The target is acyl-CoA-binding protein, with this sequence: MSLQEKFDQAAANVKNLKALPTYAQLLNLYAHFKQATVGDADPANRPGLLDLKGKAKFDAWHKLAGTSKEDAQKAYIEIVEGLIASIGLKE

The starting binder is a 126-residue nanobody: QVQLVESGGGLVQAGGSLRLSCAVSGRTDSIYVTGWFRQAPGKEREFVAGIFALSGSTYVADSAKGRFTISRDNAKNSVYLQMDSLKPEDTALYYCAAALWGSGRIRLSAKDFNYWGQGTQVTVSS

The predicted pose of the binder on its target:
Amino acid sequence: MSLQEKFDQAAANVKNLKALPTYAQLLNLYAHFKQATVGDADPANRPGLLDLKGKAKFDAWHKLAGTSKEDAQKAYIEIVEGLIASIGLKE
Amino acid sequence: QVQLVESGGGLVQAGGSLRLSCAVSGRTDSIYVTGWFRQAPGKEREFVAGIFALSGSTYVADSAKGRFTISRDNAKNSVYLQMDSLKPEDTALYYCAAALWGSGRIRLSAKDFNYWGQGTQVTVSS
């Protein structure tokens, strides 16, 4: 399987976790997913002061700037495998 | 094609330890997770432990948590199950199994695993 196909499988497996990840874990997943699919965050698109969730998500993504899409895909897969190992999967 | 050969089973007293080995060969680059299952007489195969090929992250079933450890040696293409504090309830035929990338959503159930070894018997006496 290609790296892209492995990435897609990892994204599907996140939905099969036994419990909801913590907020910090969800931000980490989001950031790597965006870096893997879009690339670097554009600072011009940072949400305004009143959108606290949007700012947190953007800022987590922006910290990954310079990471290639391929490296972000690999990191995303490894993050998901770690979550499966720590949280467990549904039956 | 993936081949799996288990070894290290045997008879052990309760409280004892045993180390199972699984030699993995063939298209090992296609493996997503290698794991251990066990089957007691009259029961379904149950997941014991697994190790992810890419990250090396491990997952141990609740019934074995704290007592069993899964590990690997990539140079030898081998996966190990270290079993400590063994109980009579651990008596079973132990299988090494591999799930491939692209098997769909992996739930770590027997249905998700594509390749199986022949099994190695572990018997824990009281």

The site runs along two helical stretches of the target, one from Leu3 to Asn16 and the other from Lys74 to Ile87, and takes in Met1 and the tail from Gly88 to Glu91. At the start, the binder's CDR2 loop lies against the later stretch, CDR3 reaches the earlier stretch and the tail, and Tyr32 in CDR1 bridges the helices. Numbering is sequential along each chain and follows no antibody scheme. All structures here are computed, as is every judgment of whether binding goes up, goes down or holds steady.

## Step 1: W101E

With W101E, predicted affinity falls. The binder's Trp101, in CDR3, rests against the target's Met1, Lys6 and Gln9, whereas the glutamate variant cannot be placed reliably. Glutamate could in principle pair with Lys6, but the broad indole ring probably suits these long side chains better. The starting design stays.

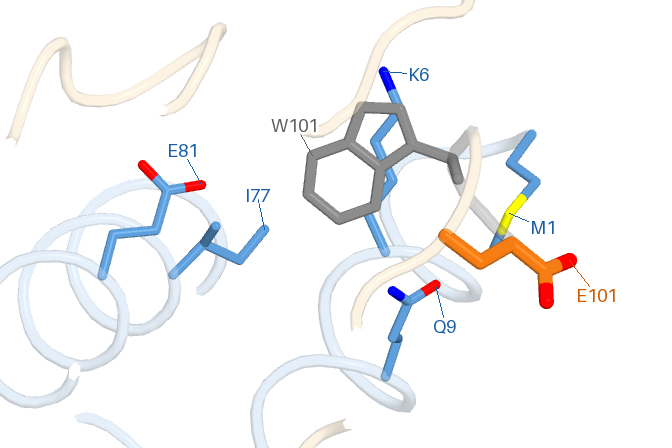
W101E laid onto the earlier pose near target Met1, Lys6 and Gln9, with the old side chain gray, the new one orange and target residues blue. The close-ups each come from a single predicted structure, whose polar contacts are dashed; a bond that most other predictions lack is treated as absent in the text.

## Step 2: L54F

L54F is predicted to be strongly beneficial. Leu54 in CDR2 packs against the target's Ile77 and Glu78. Phenylalanine keeps both and also reaches Leu3 and Lys74, while the binder's Ser57 comes against Glu81. The larger ring seems to cover more of a nonpolar patch formed by the target's leucine, its isoleucine and the hydrocarbon stems of their charged neighbors. This becomes the best design so far.

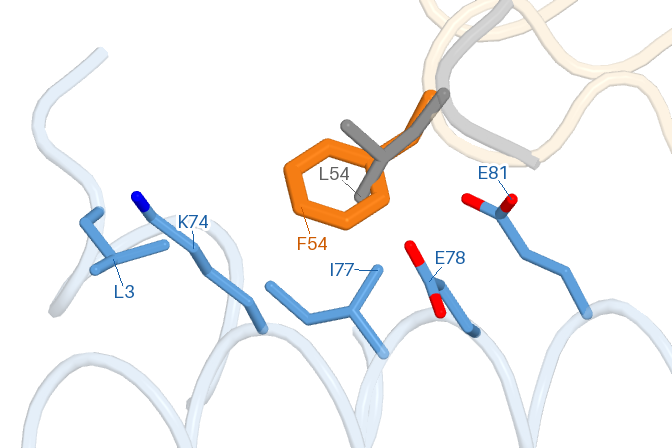
L54F with target Leu3, Lys74, Ile77 and Glu78.

## Step 3: G104L

After G104L, predicted binding is sharply reduced. Gly104 in CDR3 only grazes the target's Gln9 and Asn13, and leucine leaves the complex without a dependable model. A light contact need not mean spare room: glycine may allow a close approach, or a backbone turn, that leucine prevents. Gly104 is kept.

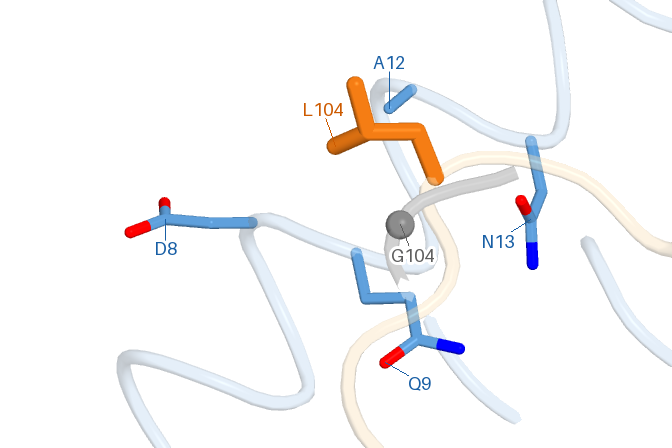
G104L laid onto the earlier pose near target Gln9, Ala12 and Asn13.

## Step 4: Y32L, W101R and I106G

Combining Y32L, W101R and I106G gives a much lower predicted affinity. Beforehand, the binder's Tyr32 hydrogen-bonds to the target's Asn13 and leans on Glu81, Trp101 covers Met1, Lys6 and Gln9, and the backbone of Ile106 bonds to Asn13. No convincing pose emerges afterward. Leucine lacks tyrosine's hydroxyl, and arginine brings positive charge near Lys6, but the blame cannot be divided. All three replacements are dropped.

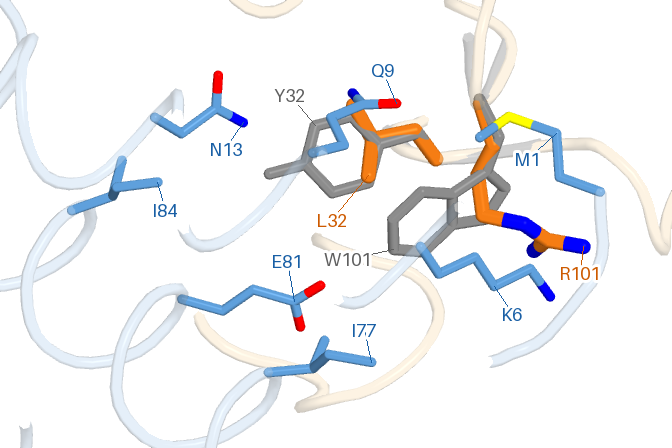
W101R and Y32L laid onto the earlier pose near target Lys6, Gln9, Asn13 and Glu81.

## Step 5: G102N

G102N is predicted to be neutral. Both glycine and asparagine at this CDR3 position hydrogen-bond to the target's Gln9 through the backbone. Such a bond needs no particular side chain, which may explain the tolerance. The best design so far keeps Gly102.

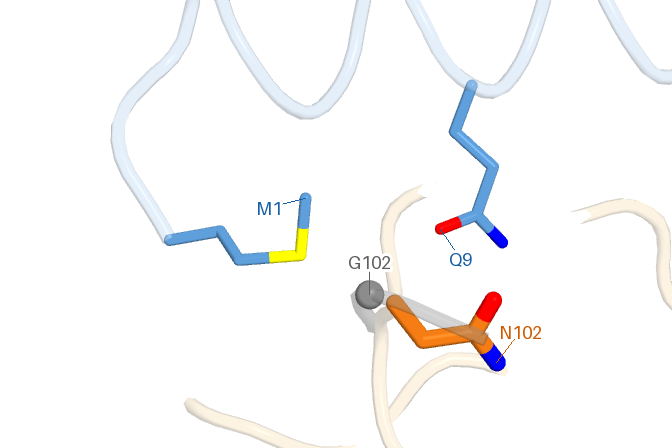
G102N with target Met1 and Gln9.

## Step 6: F54D and R107H

When F54D and R107H are made together, predicted affinity falls steeply. The binder's Phe54 sits on the target's Leu3, Lys74, Ile77 and Glu78, while Arg107 in CDR3 just brushes Asn16 and the tail. The variant has no trustworthy pose. Trading a nonpolar ring for a negative charge beside Glu78 is a plausible cause, although the histidine may contribute. Neither is retained.

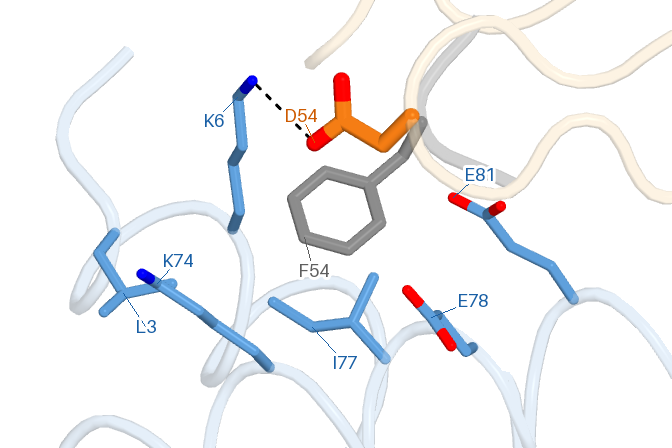
F54D with target Leu3, Lys74, Ile77 and Glu78.

## Step 7: F52L

F52L is predicted to be strongly deleterious. Phe52 in CDR2 lies against the target's Glu81 and Ile84, and with leucine the binder's placement becomes uncertain. Both side chains are hydrophobic, so the size and flat shape of the ring appear to matter. Phe52 stays.

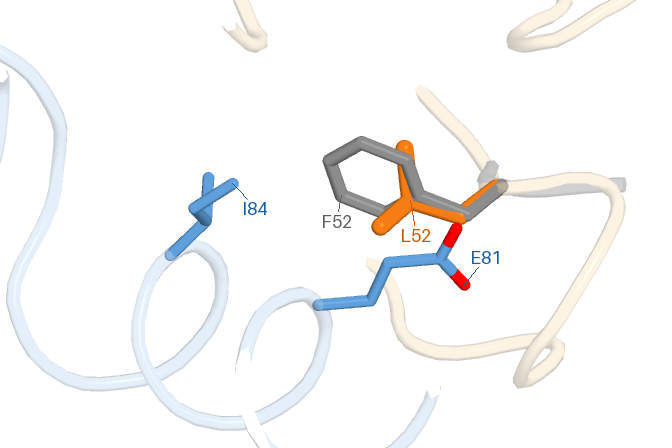
F52L laid onto the earlier pose near target Glu81 and Ile84.

## Step 8: A99K

With A99K, predicted affinity rises. Neither alanine nor lysine at this CDR3 position makes steady contact with the target. The change appears further along the loop, where Ile106 now packs against the target's Asn13 and Leu89 and forms a backbone hydrogen bond to Asn16. Lysine may act indirectly by altering how CDR3 sits. It joins Phe54 in the best design so far.

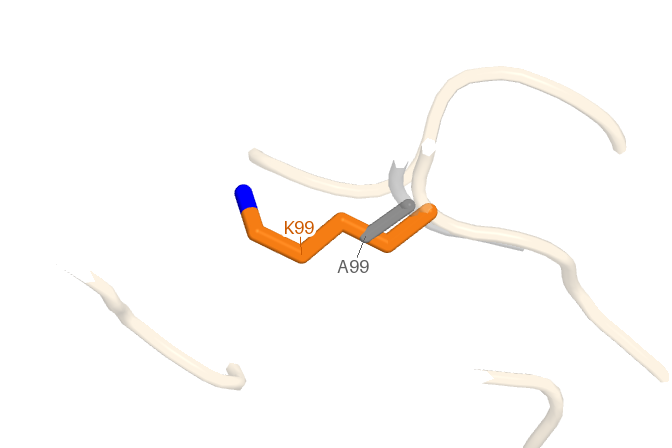
A99K, with no target residue close enough to be drawn.

## Step 9: F113D

F113D leaves predicted affinity far lower. Position 113, late in CDR3, has no lasting target contact with either side chain. Yet the binder's Tyr59 loses the target's Gly88, Arg105 loses Asn16, and Ile106 loses its backbone bond to Asn13. Phenylalanine may help support the loop in this version of the binder. The replacement is set aside.

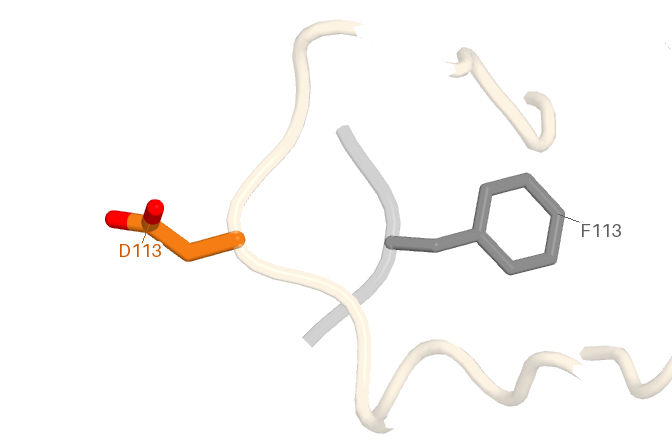
F113D, with the old binder laid onto the new pose and no target residue close enough to be drawn.

## Step 10: L100G and G102N

Pairing L100G with G102N greatly reduces predicted binding. Position 100 in CDR3 has no steady target contact before or after, but the backbone hydrogen bond from position 102 to the target's Gln9 fades to a light touch. Since G102N was neutral earlier, suspicion falls on L100G, which could loosen the loop. That earlier test lacked Lys99, however, so the cause remains uncertain. Both are discarded.

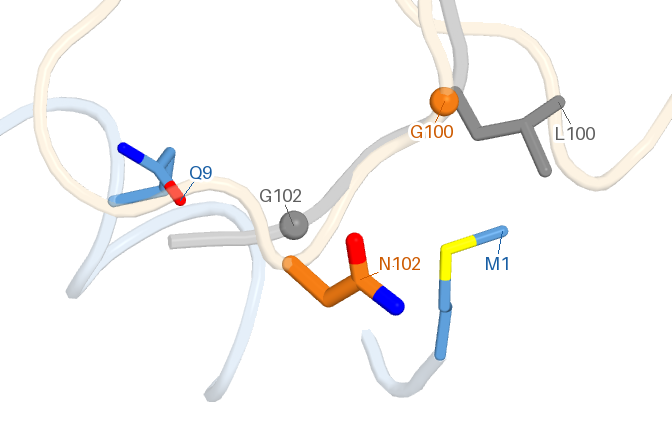
G102N and L100G with target Met1 and Gln9.

## Step 11: I106G and F113D

With I106G and F113D together, predicted binding is improved. The binder's Ile106 had backbone bonds to the target's Asn13 and Asn16 and packed against Asn13, Ile84 and Leu89; glycine merely skims the last two. Asp113 remains out of steady contact. The binder's Arg105 leaves Asn16 and hydrogen-bonds to Asn13 through both backbone and side chain, and Phe52 gains Ala85. Meanwhile Tyr32 loses its bond to Asn13, and Tyr59 loses Gly88.

Step 9 made F113D alone on the same design, so adding Gly106 turns a large predicted loss into a gain. Its flexibility may let CDR3 settle differently, though whether Asp113 helps is unknown. Both are carried forward.

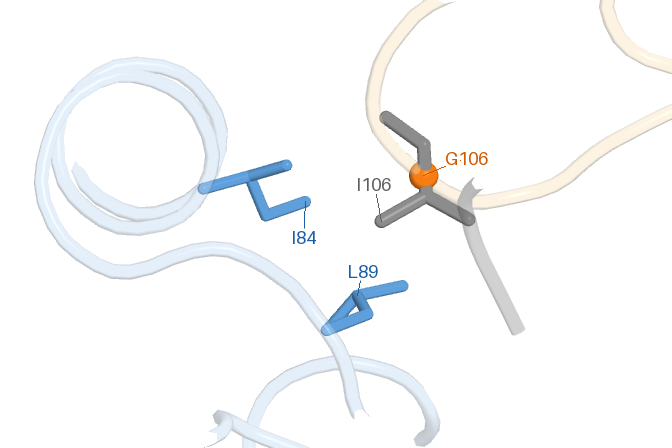
I106G with target Ile84 and Leu89, the old binder laid onto the new pose.

## Step 12: V33A, G102R and A110V

The combination of V33A, G102R and A110V is predicted to be beneficial. Position 33 in CDR1 and position 110 in CDR3 make no steady target contact, and position 102, by now only grazing the target's Met1, does the same as arginine. Their neighbors shift instead. The binder's Trp101 exchanges packing on Gln9 for a backbone hydrogen bond to it, Gly104 gains a backbone bond to Asn13, and Arg105 gives up Asn13 and packs against Leu89. The loop seems to reseat itself, but no single replacement can be credited. All three enter the best design so far.

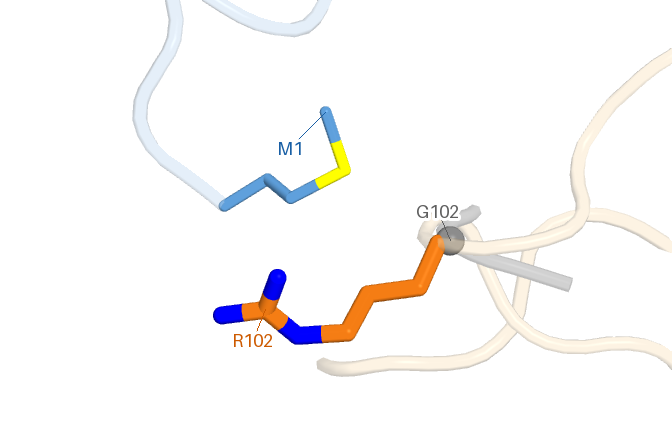
G102R with target Met1.

## Step 13: F52Y

On making F52Y, predicted affinity drops a long way. Tyrosine packs against the same target residues as phenylalanine: Glu81, Ile84 and Ala85. The losses are in CDR3, where Gly104 no longer bonds to Asn13 and Arg105 lets go of Leu89 and the Lys90 backbone. The added hydroxyl may be hard to accommodate without displacing that loop. Phenylalanine is retained.

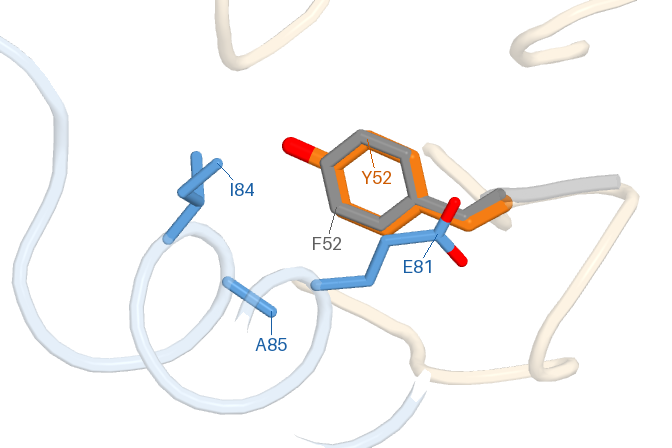
F52Y with target Glu81, Ile84 and Ala85.

## Step 14: Y59R

Y59R makes predicted affinity much lower. Tyr59 in CDR2 rests on the target's Ala85, which arginine hardly reaches. The binder also loses the hydrogen bonds from Gly104 to Asn13 and from Arg105 to the Lys90 backbone. A flexible, charged side chain is probably a poor substitute for a ring lying over alanine's methyl group. Tyr59 stays.

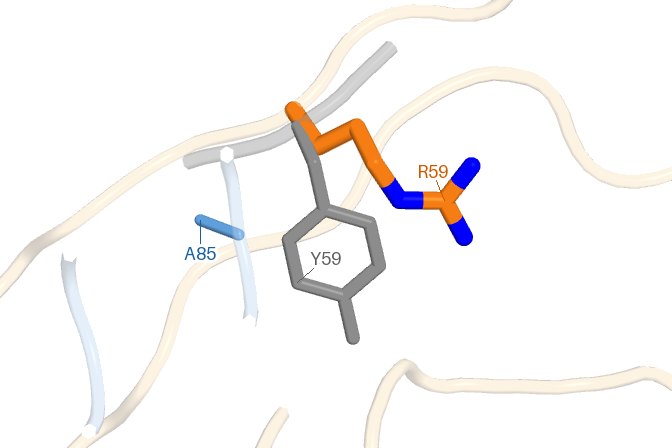
Y59R with target Ala85.

## Step 15: S55N, R105N and G106F

Together, S55N, R105N and G106F are predicted to be highly deleterious. Ser55 in CDR2 fits against the target's Glu78 and Glu81, bonding to Glu81 through both backbone and side chain. The binder's Arg105 holds Leu89 and the Lys90 backbone, and Gly106 lies lightly by Ile84 and Leu89. The variant cannot be positioned with confidence. Crowding at 55 or 106, or shorter reach at 105, could each be responsible. None is kept.

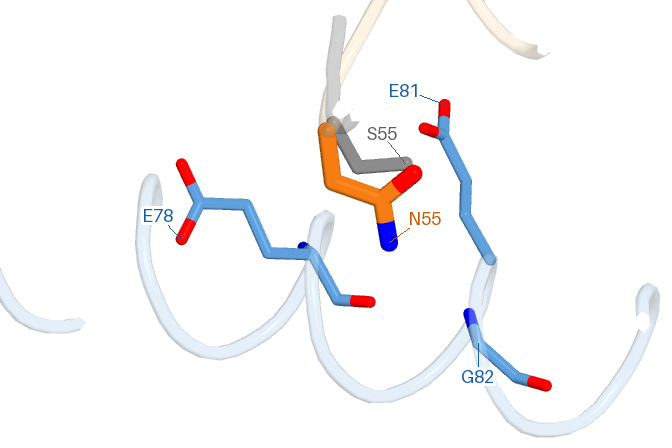
S55N laid onto the earlier pose near target Glu78, Glu81 and Gly82.

## Step 16: F54N, R102Y and R107Y

With F54N, R102Y and R107Y, predicted binding is severely reduced, and no reliable pose is found. The binder's Arg102 only brushes the target's Met1, but Phe54 covers the patch around Leu3 and Ile77. Arg107 by now packs against Ile84 and Gly88 and hydrogen-bonds to the backbone of Ile84, Ala85 and Ser86. Arginine suits the carbonyls exposed near a helix end, and tyrosine cannot copy its array of donors. Changes at 54 and 107 are thus the likelier causes, though neither is isolated. The set is rejected.

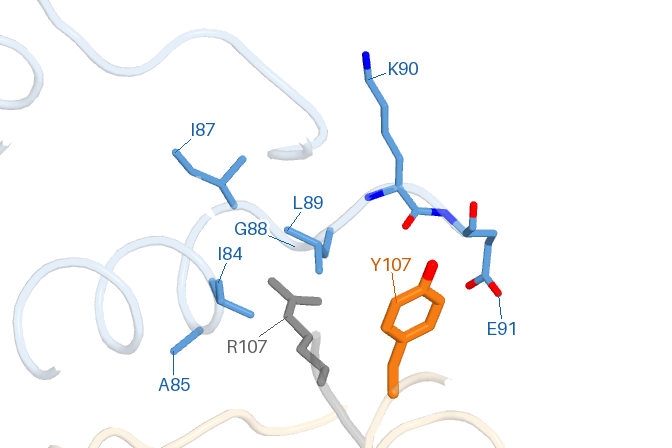
R107Y laid onto the earlier pose near target Ile84, Ala85 and Gly88.

## Step 17: F52A

F52A brings a large fall in predicted affinity. The binder's Phe52 covers the target's Glu81, Ile84 and Ala85, while the alanine variant yields no dependable pose. A methyl group presumably leaves much of that surface uncovered. Taken with leucine and tyrosine, this suggests a close fit for phenylalanine, which remains.

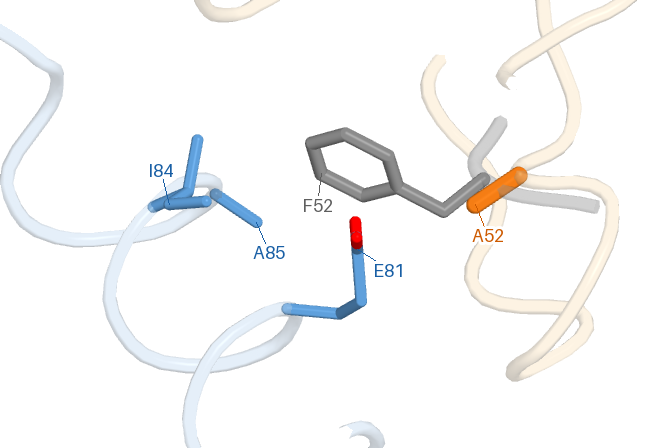
F52A with target Glu81, Ile84 and Ala85.

## Step 18: R102I

After R102I, predicted binding is essentially unchanged. Both side chains make only glancing contact with the target's Met1. This suggests that arginine's charge is not what drove the gain in step 12. The best design so far keeps Arg102.

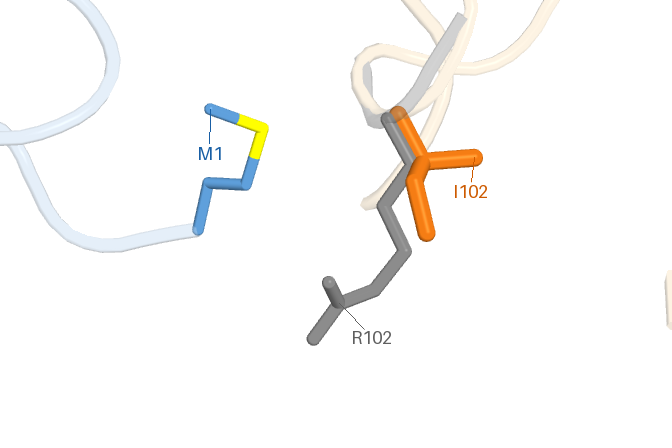
R102I with target Met1.

## Step 19: D29S

D29S is predicted to be neutral. Asp29 in CDR1 scarcely touches the target's Lys6, and the same holds for serine. Any attraction between the opposite charges seems to count for little at this edge of the site. Asp29 is left in place.

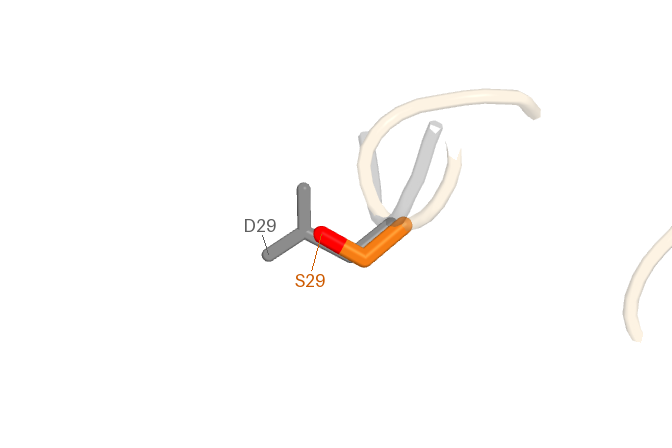
D29S, with no target residue close enough to be drawn.

## What the target favors

The best design overall comes from step 12 and carries V33A, L54F, A99K, G102R, I106G, A110V and F113D. Its interface is modelled with confidence, and its predicted affinity is far higher than that of the starting design.

Its sequence is: QVQLVESGGGLVQAGGSLRLSCAVSGRTDSIYATGWFRQAPGKEREFVAGIFAFSGSTYVADSAKGRFTISRDNAKNSVYLQMDSLKPEDTALYYCAAKLWRSGRGRLSVKDDNYWGQGTQVTVSS

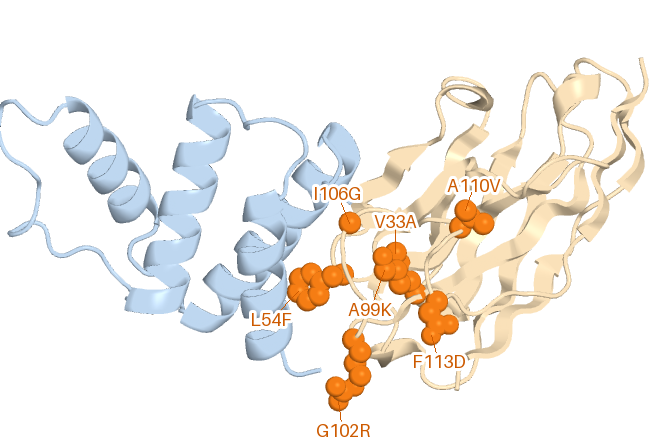
The final complex, with the target pale blue, the binder pale orange and side chains that differ from the start as orange spheres.

The predictions favor aromatic rings in CDR2: Phe54 over the target's Leu3, Lys74, Ile77 and Glu78, Phe52 over Glu81, Ile84 and Ala85, and Tyr59 on Ala85. Among them, the small, polar Ser55 hydrogen-bonds to Glu81.

In CDR3, they favor the broad ring of Trp101 against the target's Met1 and Lys6, and a glycine at 104, with the backbone at these positions bonding to Gln9 and, from 104, to Asn13. The long hydrogen-bond donors Arg105 and Arg107 engage the target's backbone at the helix end and tail, although they, like Ser55, were replaced only in combinations. Lys99, and Gly106 alongside Asp113, appear to help through the loop's shape. Positions 29 and 102 tolerate the single replacements tried.

The predictions argue against leucine, alanine or tyrosine at 52, arginine at 59, glutamate at 101, leucine at 104, and Asp113 while Ile106 is present. Small polar residues at 54 also look unfavorable, though they were tried only alongside other changes.